# Point mutations in a minibinder against Cys-tRNA(Pro) deacylase

The target was Cys-tRNA(Pro) deacylase (prolyl-tRNA editing enzyme YbaK/EbsC) from Actinomycetes.

Target sequence: MTDQQPSNPALDALAASGLDYRIVRHGRVNSLEEAAKARGVEPGRIVKSMVVKTGDTYGLVLVPGLRKISWPKFRAALGVNKAAMPQADEARELTGFERGTITPFGTKTKLPVIADSHIGPGEVSIGAGEHGVTALLDAQAMFDYLGARVIDVTDEE

Starting binder sequence: PPPSPGMSEKARVLRMLLLSHPAVTEEEKAFVRAYFYYNYYPVDGGADPAELAAAEAAAKALKKKGKGSPEALEKFVKRKAKEDLGLN

Co-folded model of the target and the binder:
């Protein structure tokens, strides 16, 4: 019995990581709340991955549901004068993932990771490179594996 | 409509109300679109491509004019939501 399909670089990276995770697959959802219900988590435990451009470099920022990036906090934390979102094409080219499926696992280009400190301990949901495909895993284990810098970089929605 | 797993129902409703409200001018709608581009665009993989393109265009145009920093856009949207929609 084949129990794996190695066509997705995010899933391949998760399988190779040694992390404890499970995959949840669900149909189309139209909101954060619907996604949360389909995944069996509270909305604030859905971790959104955003590509950010800082000067000449790029990174990933992990943001919990119901919060949004605080650009002033982000710039201050990195000690930079300018931070912005890349163009849609840049994000896809850097990560190899469509918008809404971006994940720190299996990106084409290795990107430094900043995780918002409000995510906190416990199980989270993160994208896995395809619409409707997510990984549920312990947040701290994920941060440790990714070498994520944990910093307060968000405001309430 | 396409899936939008990163945008709360509150955020979706706010966007809809601001973009359709008669007191919100076309110039002001550009600020609204840019705000949502910066805060929800990377996680809105199901967004209509035309809406996404319009939001990106609005954000770029404002940046060229030296306007529309993410902070300024947030202040603007919060003010319009309070003034025109009665939301806190």
């Amino acid at each position: 019995m084949t129990d794996q399909q190695p066509s997705n670089p995010a899933l391949d990276a998760l399988a190779a990581s040694g992390l404890d995770y499970r995959i949840v697959r669900h149909g189309r959802v139209n909101s954060l709340e619907e996604a949360a219900k389909a995944r069996g988590v509270e909305p604030g435990r859905i971790v959104k991955s955003m590509v950010v451009k800082t000067g000449d470099t790029y990174g990933l920022v992990l943001v919990p549901g119901l919060r949004k990036i605080s650009w002033p906090k982000f710039r201050a934390a990195l000690g930079v004068n300018k931070a912005a979102m890349p163009q849609a094409d840049e994000a896809r080219e850097l990560t190899g993932f469509e918008r809404g499926t971006i994940t720190p696992f299996g990106t084409k280009t290795k990107l430094p990771v900043i995780a918002d400190s409000h995510i906190g301990p416990g199980e989270v949901s993160i994208g896995a490179g395809e619409h409707g495909v997510t990984a549920l895993l312990d947040a701290q284990a994920m941060f440790d594996y990714l070498g994520a810098r944990v910093i307060d970089v968000t405001d309430e929605e | 409509p396409p899936p939008s797993p990163g945008m709360s129902e509150k955020a979706r409703v706010l966007r809809m109300l601001l973009l359709s409200h008669p007191a919100v001018t076309e110039e002001e709608k550009a600020f609204v679109r840019a705000y949502f581009y910066y805060n929800y665009y990377p996680v809105d993989g199901g967004a209509d491509p035309a809406e996404l393109a319009a939001a990106e265009a609005a954000a770029k145009a404002l940046k060229k004019k030296g306007k529309g920093s993410p902070e300024a856009l947030e202040k603007f949207v919060k003010r319009k939501a309070k003034e025109d929609l009665g939301l806190n």

All structures were generated computationally, and effects on binding were predicted from them rather than measured.

## Design 1: A54R

Binder Ala54, in helix 3, made no consistent contact with the target. With A54R in place, predicted binding was about the same. Arg54 found no steady partner either, suggesting that this position lay outside the interface. The starting design remained the current lead.

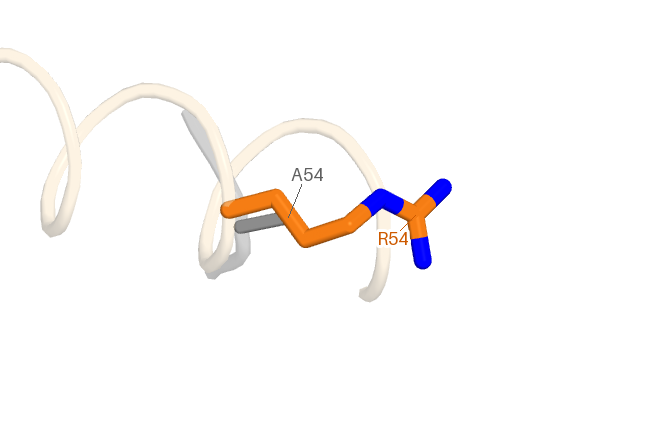
A54R, with the old side chain in gray and the new in orange; target residues, blue in other close-ups, are too distant to be drawn. In every panel, a dashed line is a polar contact in that particular model; the text follows the consensus of the predictions, so the two can differ.

## Design 2: K60L

Binder Lys60, in helix 3, only grazed target Gln87. The binder bearing K60L was predicted to bind about as well as the current lead, which was retained. Leu60 made the same marginal contact, so the charge here probably mattered little.

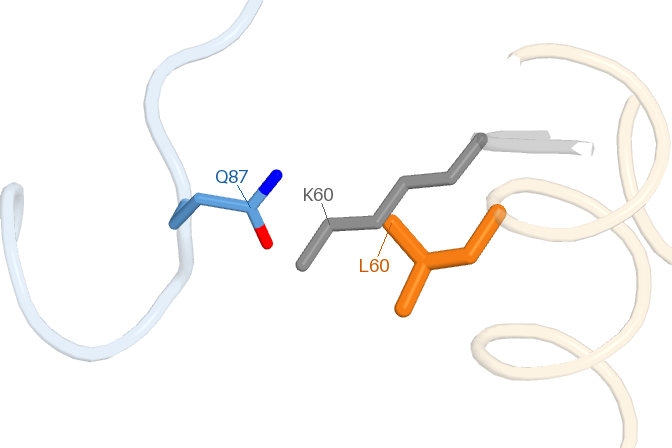
K60L beside target Gln87.

## Design 3: A11P

Binder Ala11, in helix 1, lightly touched Glu157, the last target residue. The A11P variant was predicted to be a better binder and became the current lead. Pro11 packed against target Glu157, while binder Ser8 gained packing with target Leu32 and binder Arg12 formed a salt bridge with target Glu33. Binder Glu9 lost its contacts with target Ser31 but also escaped the like charge of target Glu33. Proline restricts the backbone and may have settled this segment in a more complementary position.

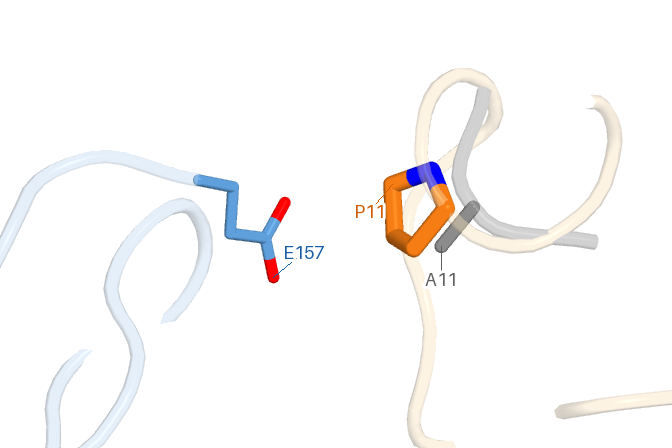
A11P beside target Glu157.

## Design 4: E74D

Binder Glu74, in helix 4, formed a salt bridge with target Lys68 but lay near the negatively charged target Asp155. Predicted affinity improved with E74D, making A11P+E74D the current lead. The shorter Asp74 kept the salt bridge without approaching Asp155, which probably eased repulsion. Binder Tyr37, Tyr40 and Pro42 also gained hydrogen bonds to target Ala88, Glu157 and Gly100, respectively, although some packing with target Met50 and Met85 was lost.

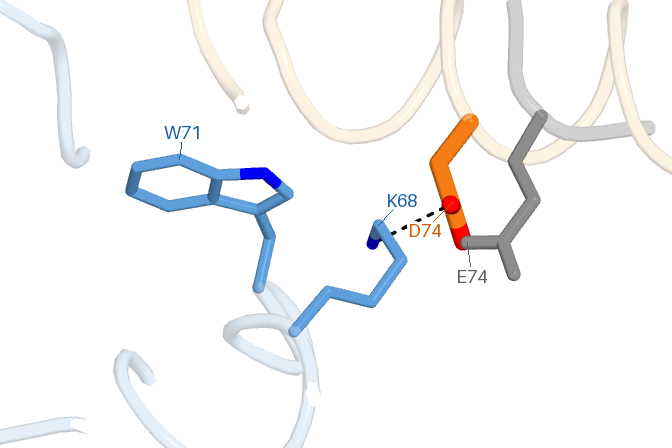
E74D with target Lys68 and Trp71.

## Design 5: V43Y

Binder Val43, in helix 2, rested against Lys48 in a target strand. Carrying V43Y, the binder formed a weaker predicted interaction than the current lead. Tyr43 reached target Lys48, Ser49, Met50 and Val63, but the hydrogen bonds gained with E74D disappeared. The bulky ring may have won its packing by displacing helix 2.

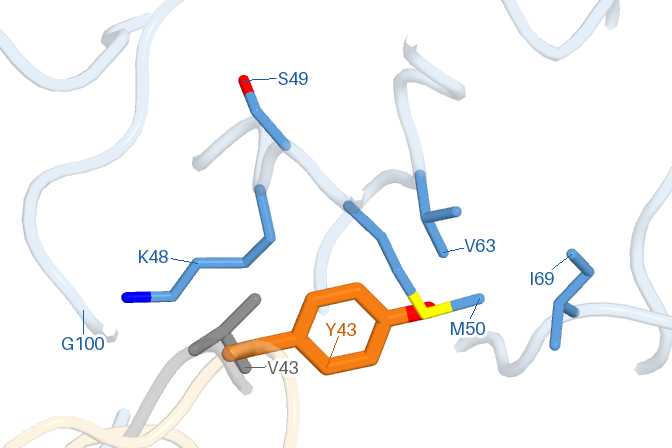
V43Y with target residues including Lys48, Ser49, Met50 and Val63.

## Design 6: P5L

Pro5, in the binder's N-terminal loop, lay against target Val29. With P5L applied, predicted binding was reduced. Leu5 contacted target Arg39 instead, and binder Tyr37, Tyr40 and Asp44 lost their hydrogen bonds to target Ala88, Glu157 and Arg99, respectively. Proline's rigidity may have helped position more of the binder than the loop alone.

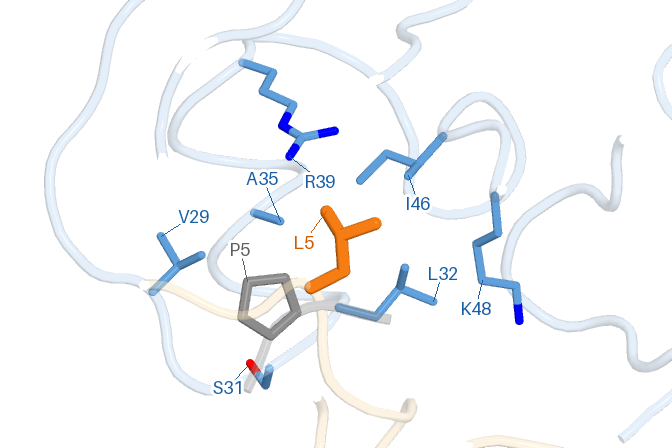
P5L with target residues including Val29, Leu32 and Arg39.

## Design 7: M7Q

Binder Met7, in the same loop, shared a backbone-to-backbone hydrogen bond with target Leu32. With M7Q in place, the binder was predicted to bind far worse. Gln7 preserved that bond, but binder Lys10 and Tyr40 lost their hydrogen bonds to target Glu157. The effect may have been indirect, since the contacts at position 7 did not explain it.

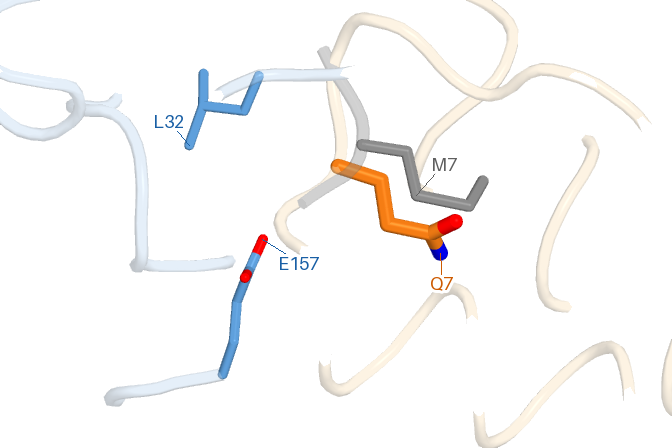
M7Q with target Leu32 and Glu157.

## Design 8: G6F

Binder Gly6, also in the loop, brushed target Leu32 and Lys48. The binder bearing G6F was expected to bind less well than the current lead. Phe6 packed against target Ile46 and Lys48, while binder Asp44 lost its backbone hydrogen bond with target Arg99. Glycine's small size and conformational freedom may have served this loop better than added hydrophobic surface.

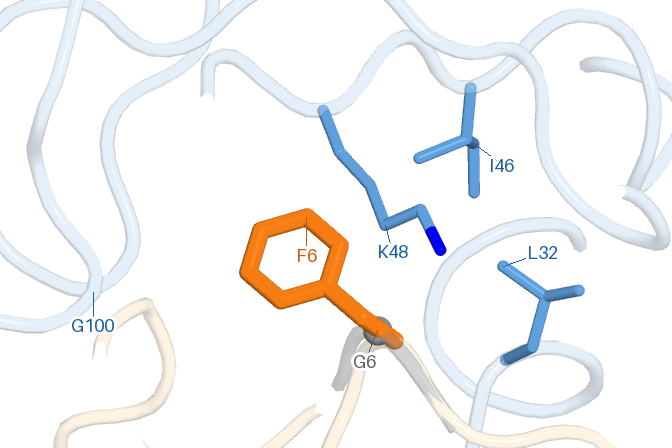
G6F with target Leu32, Ile46, Lys48 and Gly100.

## Design 9: P3F

In the current lead, binder loop residue Pro3 made only glancing contact with target Asn30 and Ser31. The P3F variant was modelled as a poorer binder. Phe3 lay against target His26, Arg28, Val29 and His131, but binder Lys10 let go of target Glu157, and binder Tyr37 lost its hydrogen bond to target Ala88. Accommodating the ring probably drew the binder away from more useful contacts.

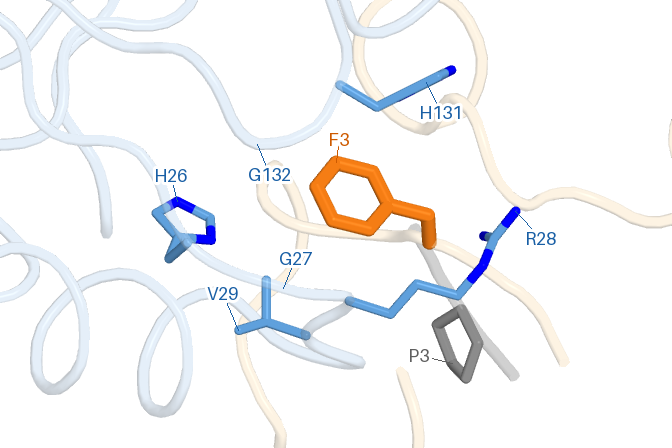
P3F with target residues including His26, Arg28, Val29 and His131, with the old binder superimposed on the new pose.

## Design 10: S8M

Binder Ser8, just before helix 1, packed against target Leu32 and hydrogen-bonded to target Glu157. Predicted affinity fell sharply with S8M. The variant could not be placed reliably on the target, leaving its contacts unknown. Methionine is larger and lacks serine's hydroxyl, so crowding and loss of the hydrogen bond were both plausible causes.

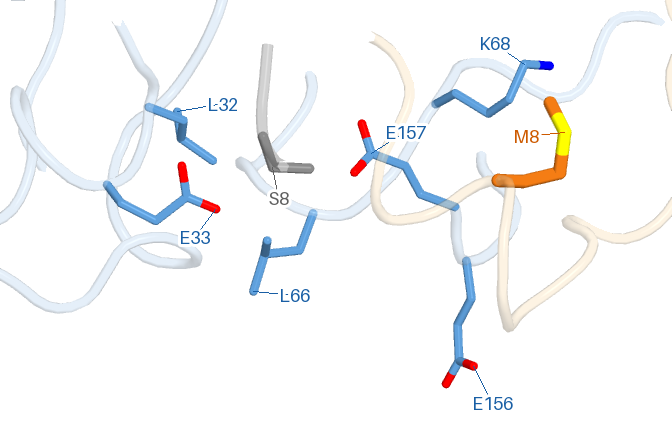
S8M superimposed on the earlier design's pose, with target residues including Leu32, Glu33 and Glu157.

## Design 11: Y41H

Binder Tyr41, in helix 2, scarcely touched target Arg99. Carrying Y41H, the binder made a weaker computed interaction than the current lead. His41 packed against target Ala88 and Arg99 with no evident loss elsewhere, so the contacts did not account for the decline.

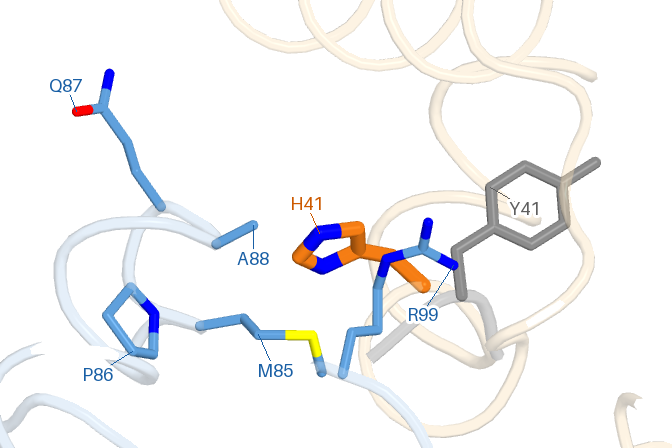
Y41H with target residues including Gln87, Ala88 and Arg99.

## Design 12: E71K

Binder Glu71, in helix 4, met a target helix, packing against its Pro72 and forming a salt bridge with its Arg75. With E71K applied, predicted binding was greatly reduced. Lys71 had no stable partner, binder Lys10 lost its hold on target Glu157, and binder Tyr37 lost its hydrogen bond to target Ala88. Reversing the charge probably turned attraction to target Arg75 into repulsion.

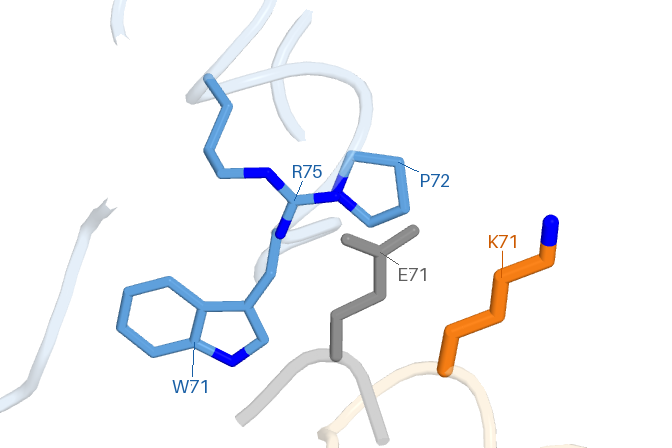
E71K with target Trp71, Pro72 and Arg75.

## Design 13: K10Y

Binder Lys10, in helix 1, lay against target Glu157 and hydrogen-bonded to its backbone. With K10Y in place, the binder was expected to bind far worse. No dependable bound arrangement emerged. A flexible, positively charged side chain presumably suited the target's acidic end better than a neutral aromatic ring.

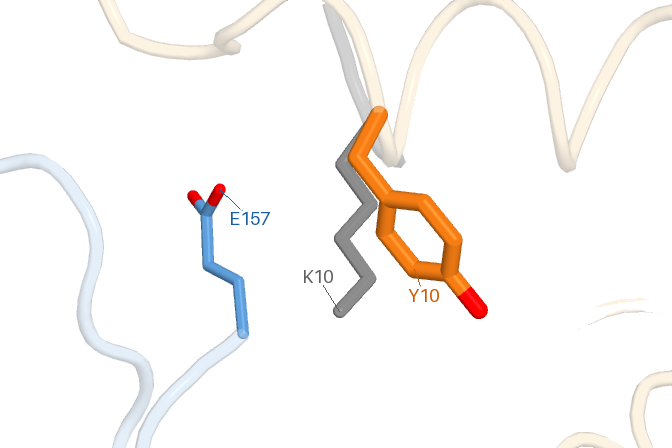
K10Y beside target Glu157.

## Design 14: L52D

Binder Leu52, in helix 3, rested on Arg99 in a target loop. The binder bearing L52D was predicted to bind much more weakly than the current lead. Asp52 formed a salt bridge with that arginine, but binder Ser8 and Lys10 lost packing with target Leu32 and Glu157, respectively, and binder Tyr37 traded its hydrogen bond with target Ala88 for one with target Arg99. The new ion pair apparently could not repay this rearrangement or the loss of leucine's nonpolar surface.

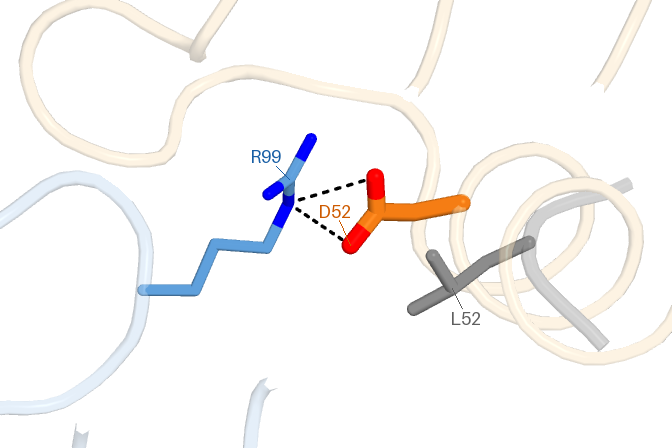
L52D beside target Arg99.

## Design 15: P42V

Binder Pro42, in helix 2, shared a backbone-to-backbone hydrogen bond with target Gly100. The P42V variant was predicted to be a better binder and became the current lead. Val42 kept the bond and added packing against target Ala88. Binder Tyr37 and Tyr38 gained packing with target Gln87, as did binder Val43 with target Met50. A closer fit of helix 2 probably outweighed the lost contacts of binder Asp44 with target Arg99 and binder Glu71 with target Pro72.

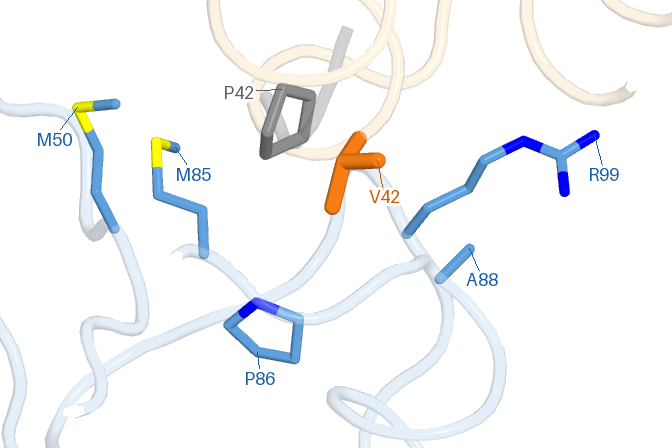
P42V with target Met50, Met85, Pro86, Ala88 and Arg99.

## Final design: A11P+P42V+E74D

The best design carried A11P+P42V+E74D. It was predicted to bind far better than the starting design, and its interface was modelled with confidence.

Final binder sequence: PPPSPGMSEKPRVLRMLLLSHPAVTEEEKAFVRAYFYYNYYVVDGGADPAELAAAEAAAKALKKKGKGSPEALDKFVKRKAKEDLGLN

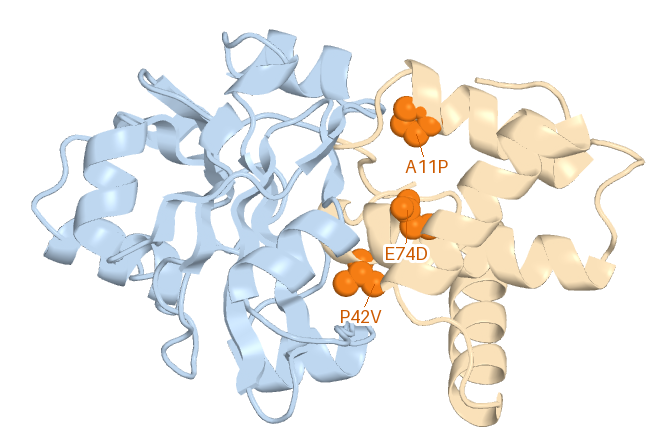
The final complex, with the target in pale blue, the binder in pale orange and the side chains that differ from the start as orange spheres.

## What the predictions favored

Around target Leu32, Glu33 and Glu157, the predictions favored a binder with a small hydrogen-bonding Ser8, a positive Lys10 and a rigid Pro11, supported by Arg12 and Tyr40. In the binder's N-terminal loop, Pro3, Pro5, Gly6 and Met7 each outperformed the single replacement tried.

In binder helix 2, compact, nonpolar valines were preferred at position 42, against target Ala88, and position 43, against target Lys48 and Met50. Binder Tyr37 and Tyr38 engaged target Gln87, and tyrosine fared better than histidine at position 41. In helix 3, nonpolar Leu52 suited target Arg99 better than aspartate did, whereas the mutations at positions 54 and 60 made little difference.

In binder helix 4, the predictions favored acidic side chains: Glu71 opposite target Arg75, and the short Asp74, which reached target Lys68 while avoiding target Asp155.

The predictions argued against added bulk at binder positions 3, 5, 6, 8 and 43, and strongly against M7Q, S8M, K10Y, L52D and E71K. New local contacts often accompanied weaker predicted binding, particularly when the binder lost hydrogen bonds to target Glu157 or Ala88.